# A nanobody against a Stenotrophomonas DUF4279 protein

The starting design was a nanobody that sat across strands and a helix end of a DUF4279 domain-containing protein from Stenotrophomonas. Its structures and all outcomes below were computed, so experiments might show different effects on binding.

Target sequence: MACIRTYVTLRIFSESVDVGMIGELFCLAPTSIRVRNALSSKRFEREGSLWKYSSKDQLESIDPQDHIDWLLSRLSGSEKKFDHLRDAGCVADVFCFLETGEQGGFTMTSLQMGTLCSLGLDLTWDIYRAEVQA

Starting design: EVQLVESGGGLVQPGGSLTLSCAASGFTVSSYQIAWYRQAPGKKRELVAGIYSVGSTYYMDSVKGRFTISRDNAKNSVYLQMNSLRAEDTAVYYCARIQLDPSRGDFRKHWGQGTLVTVSS

Structure prediction before any mutation:
């Protein structure tokens, strides 16, 4: 198996909707938040609020499909909630961290891709090659 | 180099109309979310309207029904049609490319220089 560490994170960036409302909308407690920083306007791209819901430290699996399924099962039926956020100008995606020890791959199923499409969510992959023991 | 150049600002009377343009270079405009922001004197820069890469649009409540965002892929440009202008619309208007940062789990913006819109009688 090539993958040695992986997790997925739903990211919702907002300049208009309070992070507390995002958690209430989904009935999900975020795993982390960044509340808008009022101290520096020149950091505008970081002044918005960021709401995160992550499988990191929640699921003990090295299979990316398990992490994707974990997240999608918790977002089932949320299409209109994401539409509501987008009408307010929110930006959302699924951030996928993957660390691999060697060349390899995995399959995303057509069902997983279909569910992401219905939610309007892109996957963003951040892939690292682990240093293997010499 | 990623660049965004706004144009079309000016002086207009209340109830009037203006079209702002955002000409992009160094990237394909349809591959990113592009949004318009505005900053009135002494206020924070605020989101006005945006267009997603797939072409769907959104508007803040203060401009909904009066402003229309559109995109012309052949000219690599985004436009903001502003109708029924009010004094409170007076601001410097900026366009921005909004990009998810794949390695940091955060969002990044590239800004234009801005174009001034003044609505006064």
């Amino acid at each position: 198996m090539a993958c040695i560490r992986t997790y997925v994170t739903l990211r919702i960036f907002s300049e208009s909707v309070d992070v507390g409302m995002i958690g209430e909308l989904f009935c999900l407690a975020p795993t982390s938040i960044r509340v808008r920083n009022a101290l520096s306007s020149k950091r505008f791209e970081r002044e918005g609020s960021l709401w995160k819901y992550s499988s990191k430290d929640q699921l003990e699996s090295i299979d990316p499909q398990d992490h994707i399924d974990w997240l999608l099962s918790r977002l089932s039926g949320s299409e209109k909630k994401f539409d509501h956020l987008r009408d307010a100008g929110c930006v959302a995606d699924v951030f996928c961290f993957l660390e691999t020890g060697e060349q390899g791959g995995f399959t995303m199923t057509s069902l997983q891709m279909g569910t992401l499409c219905s939610l309007g969510l892109d996957l963003t992959w951040d892939i690292y090659r682990a240093e293997v023991q010499a | 180099e990623v660049q965004l150049v706004e144009s079309g600002g000016g002086l207009v009377q209340p109830g009037g109309s203006l079209t702002l343009s955002c000409a992009a270079s160094g990237f394909t405009v349809s591959s990113y979310q592009i949004a318009w922001y505005r900053q009135a004197p002494g206020k924070k820069r605020e989101l006005v309207a945006g267009i997603y890469s797939v072409g769907s649009t959104y508007y803040m409540d203060s401009v909904k029904g009066r402003f229309t965002i559109s995109r012309d892929n052949a000219k690599n440009s985004v436009y903001l049609q502003m109708n029924s202008l009010r004094a409170e619309d007076t601001a410097v208007y900026y366009c921005a490319r909004i990009q998810l940062d794949p390695s940091r789990g955060d969002f990044r913006k590239h800004w234009g220089q801005g174009t001034l819109v003044t609505v006064s009688s």

Numbering runs sequentially along each chain, without an antibody scheme. In CDR3, Leu100 and Phe107 covered the target's strands around Phe13, Val91 and Asp93, flanked by salt bridges from the binder's Asp106 and Lys109. In CDR2, Tyr52 and Tyr58 met the target from Arg86 to Cys90.

## Threonine in place of Lys109

The first trial put threonine in place of CDR3's Lys109, which touched target Phe13 and Glu45 and formed a salt bridge with Glu15. The mutation was predicted to destabilize the complex greatly. No reliable pose emerged, but a short, neutral side chain would presumably forfeit the charge pairing.

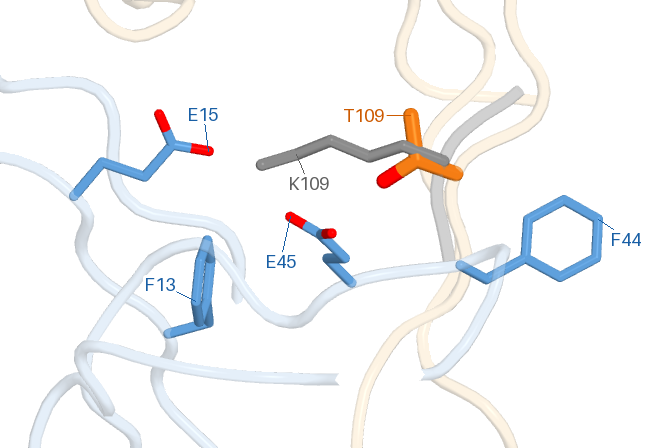
Threonine (orange) in place of Lys109 (gray), with target Phe13, Glu15, Phe44 and Glu45 in blue. Throughout, dashed lines are the polar contacts of just the one model drawn; the text goes by what most predictions agree on, which may be fewer bonds.

## Leucine in place of Phe107

Phe107 in CDR3 rested on target Phe13 and Val91. Leucine in its place was predicted to stabilize the complex, and this variant became the working design. Leucine kept both partners while the pose shifted, bringing binder Leu100 against target Arg11 and Phe13. The smaller side chain may have let the loop settle closer.

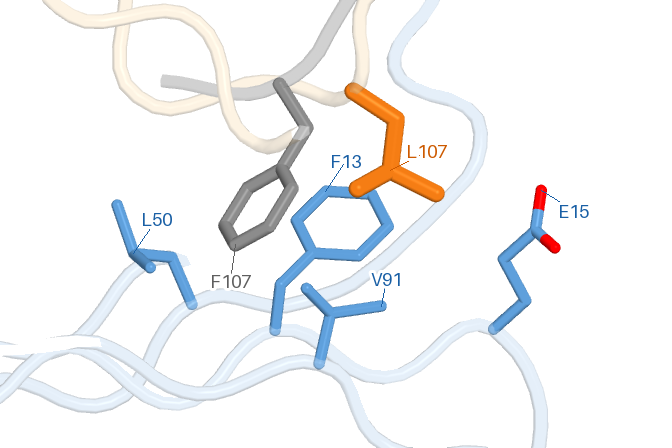
Leucine in place of Phe107, with target Phe13, Glu15, Leu50 and Val91.

## Arginine in place of Val54

Arginine was tried in place of Val54, a CDR2 residue without lasting target contact. The mutation was predicted to stabilize the complex and was carried forward. Arginine reached target Arg86 and Gly120, and this added packing apparently outweighed the proximity of like charges.

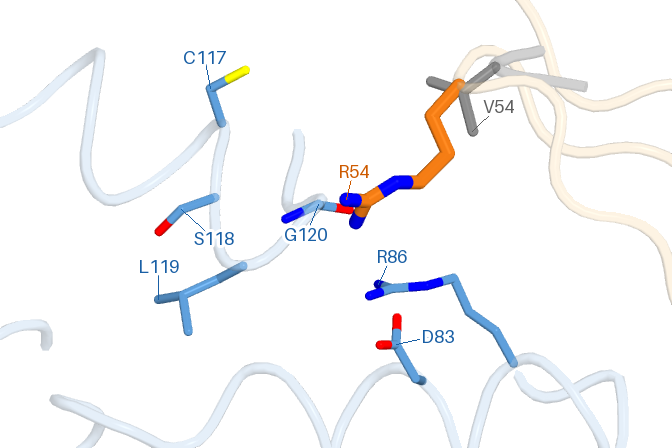
Arginine in place of Val54, with target Asp83, Arg86 and Gly120.

## Arginine in place of Tyr52

Tyr52 in CDR2 lay against target Arg86 and hydrogen-bonded to the backbone of Arg86 and Cys90. Arginine in its place was predicted to destabilize the complex severely. Those contacts survived, but binder Arg54 lost its packing on target Arg86, suggesting that too much positive charge had gathered there.

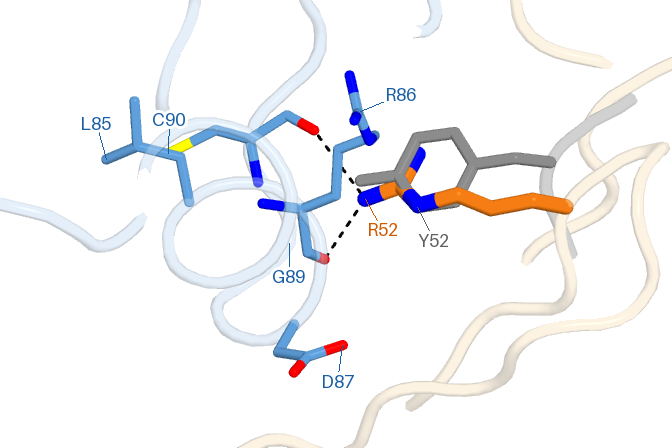
Arginine in place of Tyr52, with target Arg86, Asp87 and Cys90.

## Methionine in place of Arg54

This trial put methionine in place of Arg54, which touched target Arg86 and Gly120. The change was predicted to destabilize the complex. Methionine retained only Arg86, and binder Lys109 lost a salt bridge to target Glu47. Relieving the charge repulsion seemingly did not repay the lost contacts.

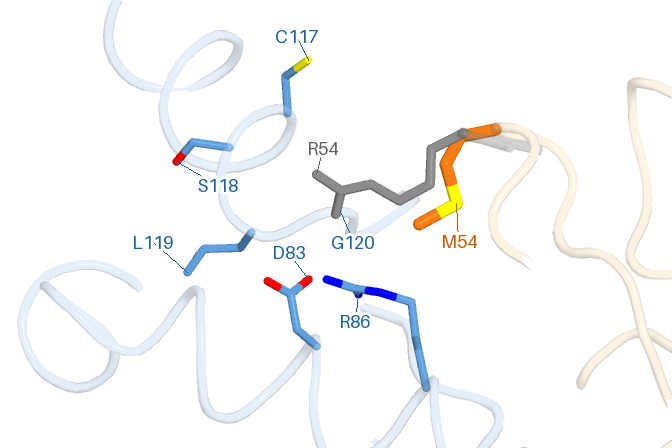
Methionine in place of Arg54, with target Asp83, Arg86 and Gly120.

## Leucine in place of Tyr58

The ring of CDR2's Tyr58 covered target Asp87 and Gly89. With leucine in its place, a large destabilization was predicted. Leucine reached only Gly89, and binder Tyr37 and Lys109 lost their bonds to target Glu15. The ring may have helped set the angle of the whole nanobody.

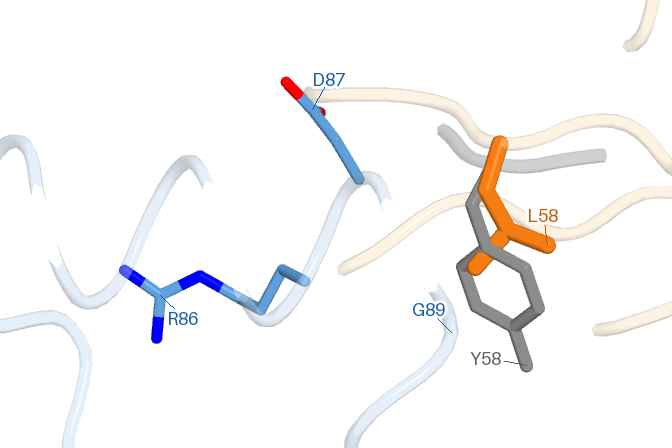
Leucine in place of Tyr58, with target Arg86, Asp87 and Gly89.

## Phenylalanine in place of Arg54, histidine in place of Lys109

Phenylalanine replaced Arg54, which touched target Arg86 and Gly120, and histidine replaced Lys109, which paired with target Glu15 and Glu47. Together they were predicted to destabilize the complex. In a shifted pose, phenylalanine kept only Arg86 and histidine made no persistent contact. The lost salt bridges plausibly contributed, though neither mutation was tested alone.

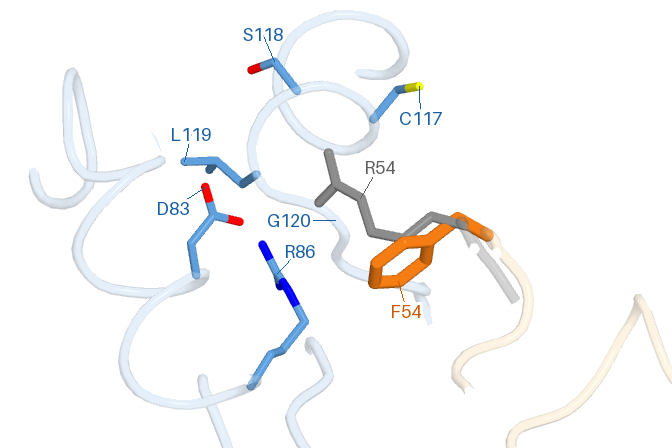
Phenylalanine in place of Arg54, with target Asp83, Arg86 and Gly120.

## Asparagine in place of Tyr52, glycine in place of Asp106

Tyr52 bonded to the target backbone at Arg86 and Cys90, while CDR3's Asp106 formed salt bridges with target Arg34 and Arg46. Asparagine and glycine in their respective places were predicted to destabilize the complex sharply. Asparagine only grazed target Arg86, and glycine scarcely reached Phe13. Either loss of contact could have been responsible.

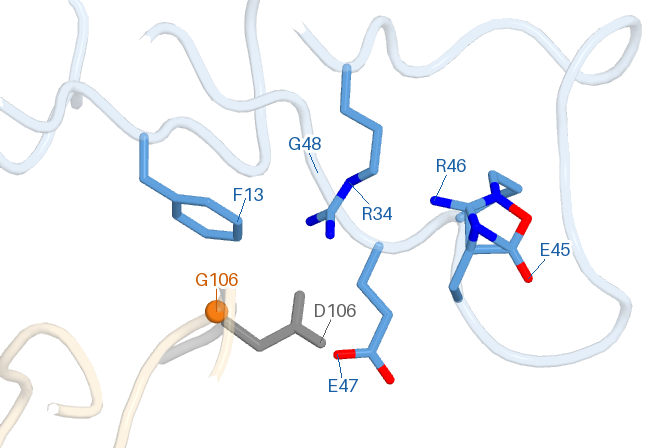
Glycine in place of Asp106, with target Phe13, Arg34 and Arg46.

## Isoleucine in place of Tyr52, aspartate in place of Gly105

Isoleucine replaced Tyr52, the partner of target Arg86 and Cys90, and aspartate replaced CDR3's Gly105, whose backbone bonded to target Arg34. The pair was predicted to stabilize the complex, and both entered the working design.

Isoleucine gave up the hydrogen bonds but lay against target Arg86 and Gly120, while binder Arg54 gained a salt bridge to target Asp83. Aspartate kept the backbone bond, touched target Leu50 and formed salt bridges with Arg11 and Lys52. Better charge pairing in both loops was a likely cause, but the credit could not be divided.

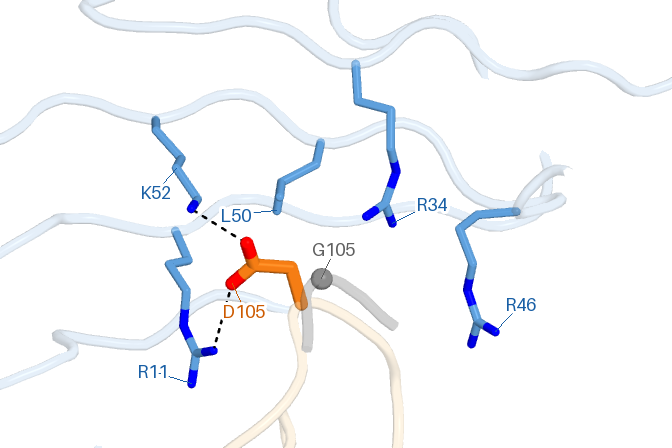
Aspartate in place of Gly105, with target Arg11, Arg34, Leu50 and Lys52.

## Glutamate in place of Leu100

Leu100 in CDR3 nestled among target Arg11, Phe13, Val91, Ala92 and Asp93. Glutamate in its place was predicted to destabilize the complex greatly. The variant could not be positioned with confidence. Burying a negative charge beside Asp93, on a partly hydrophobic surface, was probably costly.

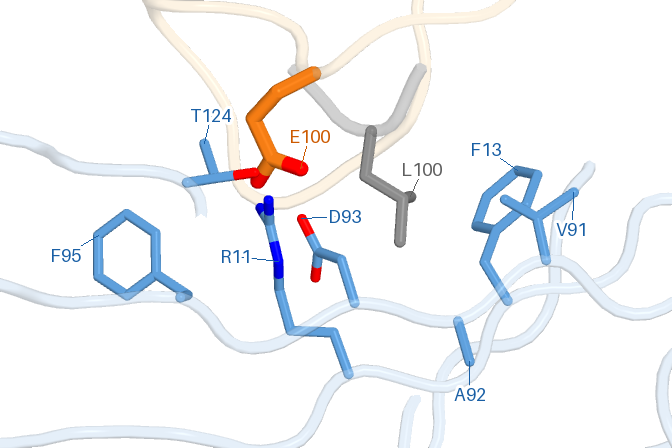
Glutamate in place of Leu100, overlaid on the working design's pose, with target Phe13, Val91 and Asp93.

## Isoleucine in place of Leu107

Isoleucine was tried in place of Leu107, which contacted target Phe13 and Val91. Predicted stability hardly moved, and leucine stayed. Isoleucine held the same partners and added target Glu47, suggesting that either aliphatic shape fitted.

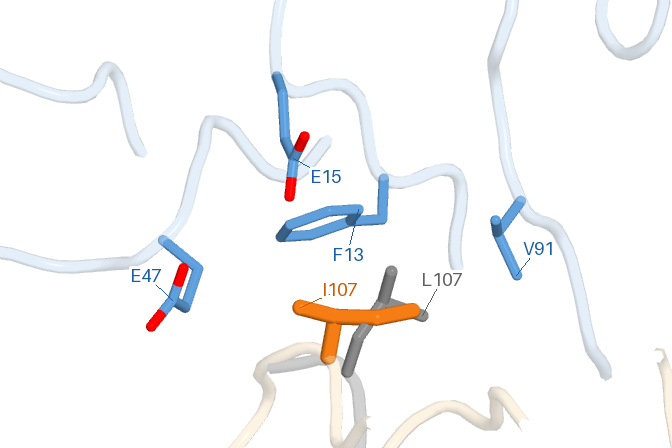
Isoleucine in place of Leu107, with target Phe13, Glu47 and Val91.

## Lysine in place of Tyr58

Tyr58 now leaned on target Arg86 and Asp87. Lysine in its place was predicted to destabilize the complex strongly. It touched only Arg86, and binder Tyr59 and Met60 also let go of target Asp87. Like leucine earlier, lysine probably lacked the broad face that supported this region.

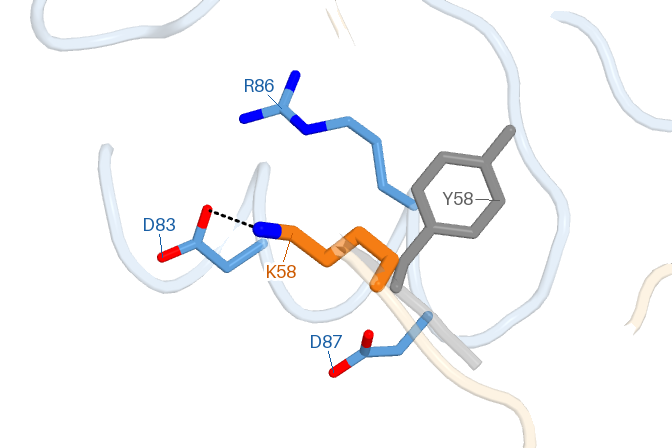
Lysine in place of Tyr58, with target Asp83, Arg86 and Asp87.

## Leucine in place of Tyr59

CDR2's Tyr59 hydrogen-bonded through its backbone to target Asp87. Putting leucine in its place left predicted stability about the same, and the mutation was not kept. Leucine only brushed Asp87, so neither the ring nor that bond seemed essential.

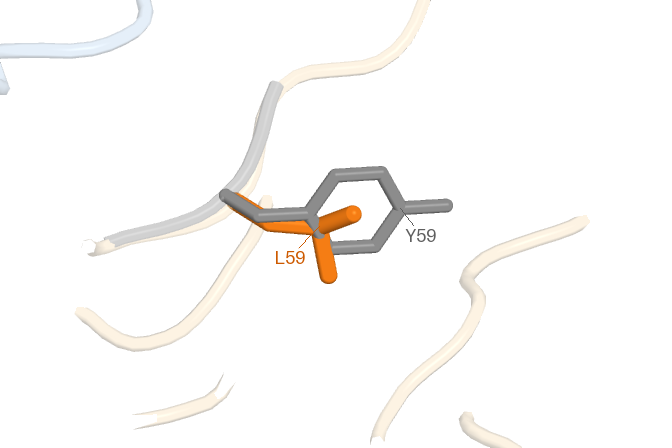
Leucine in place of the binder's Tyr59.

## Leucine in place of Pro102

Leucine went in place of Pro102, a CDR3 residue resting on target Thr124. The complex was predicted to be about as stable as before, and proline remained. Leucine made the same contact, which apparently did not require proline's rigidity.

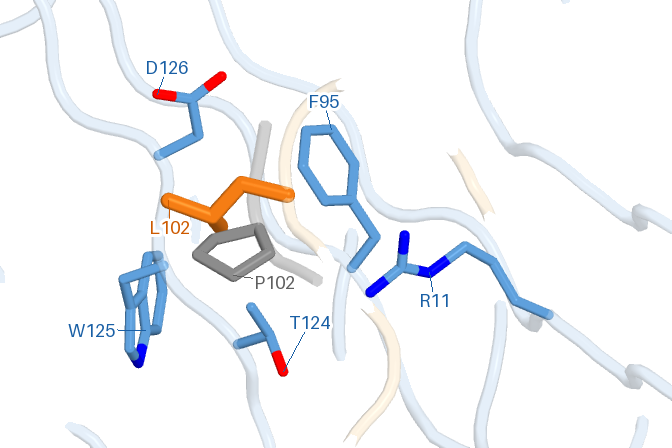
Leucine in place of Pro102, with target Arg11, Phe95 and Thr124.

## Asparagine in place of Ser53, histidine in place of Leu107

Asparagine replaced CDR2's Ser53, which had no regular partner, and histidine replaced Leu107, which touched target Phe13 and Val91. A large destabilization was predicted. The pose shifted, asparagine stayed unengaged, and histidine kept Phe13 but traded Val91 for a hydrogen bond to target Arg34. A polar ring may have suited this patch poorly, although its effect was not isolated.

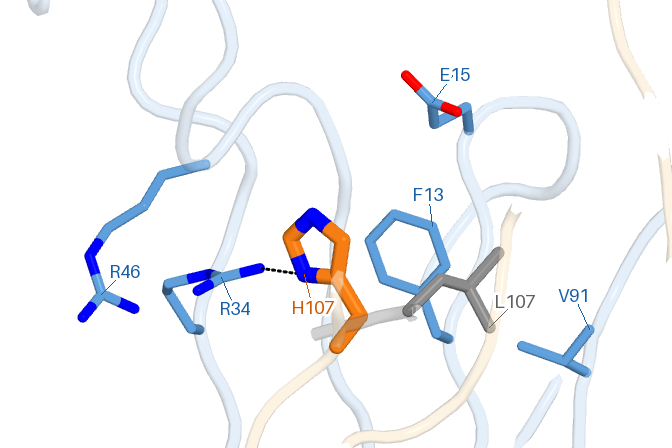
Histidine in place of Leu107, with target Phe13, Arg34 and Val91.

## Glutamate in place of Ser103

Ser103 in CDR3 made no consistent target contact. Glutamate in its place had little predicted effect and was not adopted. It also stayed clear of the target, which probably explained why the charge was tolerated.

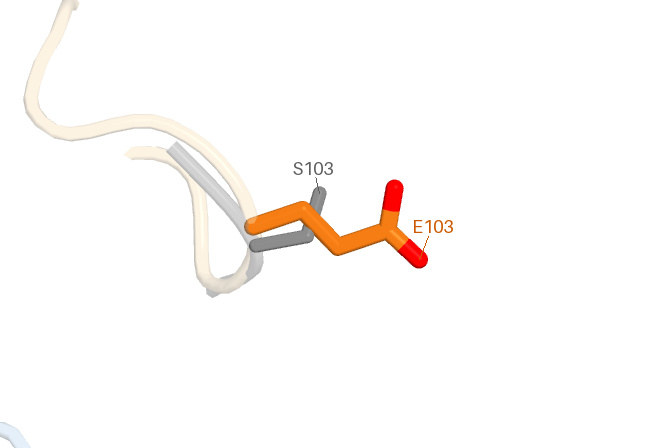
Glutamate in place of the binder's Ser103.

## Tyrosine in place of both Ser53 and Arg54

Ser53 was unengaged, whereas Arg54 paired with target Asp83, bonded to the backbone of Cys117 and Ser118, and touched Gly120. Tyrosines at both positions were predicted to destabilize the complex. Tyr53 gained a hydrogen bond to the backbone of target Gly120, but Tyr54 merely rested on Cys117. Losing arginine's polar network likely outweighed the gain.

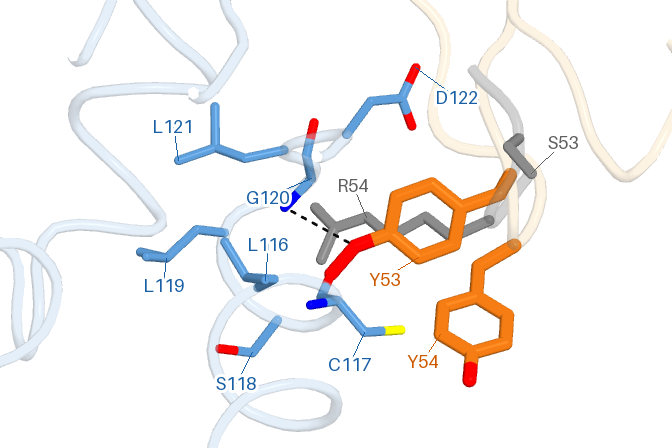
Tyrosines in place of Ser53 and Arg54, with target Cys117, Ser118 and Gly120.

## Tryptophan in place of Tyr58, valine in place of Ile98

Tryptophan replaced Tyr58, which lay on target Arg86 and Asp87, and valine replaced CDR3's Ile98, which skimmed target Val91. The combination was predicted to destabilize the complex. Both residues kept their partners, but binder Tyr59 and Met60 lost contact with target Asp87. The larger ring may have displaced its neighbours, though valine could also have contributed.

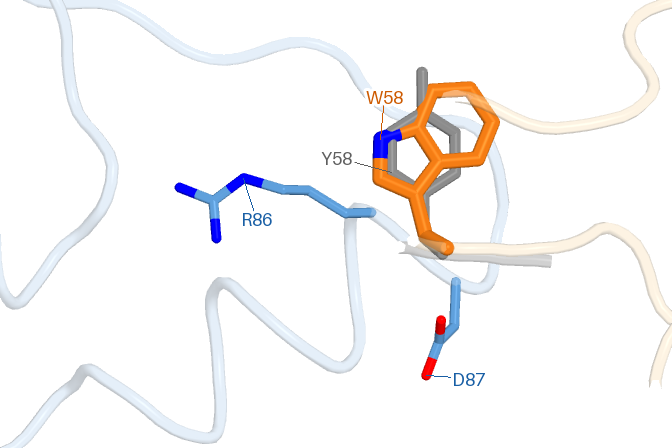
Tryptophan in place of Tyr58, with target Arg86 and Asp87.

## The design with Ile52, Arg54, Asp105 and Leu107

The best design carried isoleucine in place of Tyr52, arginine in place of Val54, aspartate in place of Gly105 and leucine in place of Phe107. It was predicted to form a far more stable complex than the starting design, with a confidently modelled interface.

Final design: EVQLVESGGGLVQPGGSLTLSCAASGFTVSSYQIAWYRQAPGKKRELVAGIISRGSTYYMDSVKGRFTISRDNAKNSVYLQMNSLRAEDTAVYYCARIQLDPSRDDLRKHWGQGTLVTVSS

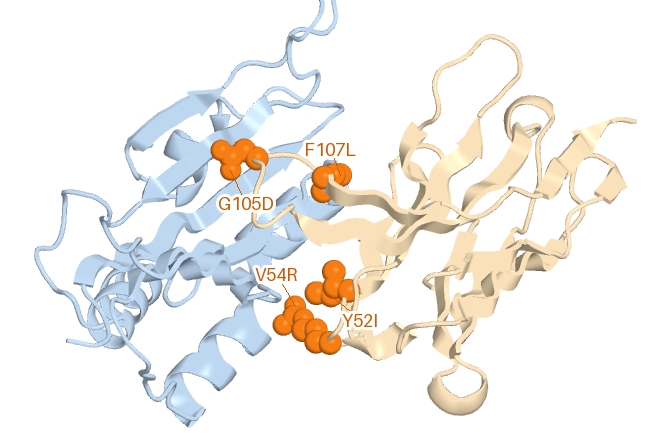
The final complex, with the target pale blue, the binder pale orange and the changed side chains as orange spheres.

## What this target wants from a binder

In CDR3, the predictions favored aliphatic side chains over target Phe13 and Val91: leucine at binder position 100, and leucine or isoleucine at 107. Around them they favored complementary charges, with Lys109 facing target Glu15 and Asp105 facing target Arg11 and Lys52, although Asp105 was tested only alongside binder Ile52.

In CDR2, they favored Tyr58 against target Arg86 and Asp87, and Arg54 reaching target Asp83 and the backbone at Cys117 and Ser118. Position 52 accommodated tyrosine or isoleucine. Binder positions 59, 102 and 103 tolerated the substitutions tried.

The predictions weighed most clearly against a negative charge at binder position 100, a positive charge at 52, losing the ring at 58, and giving up the long, basic side chain at 109.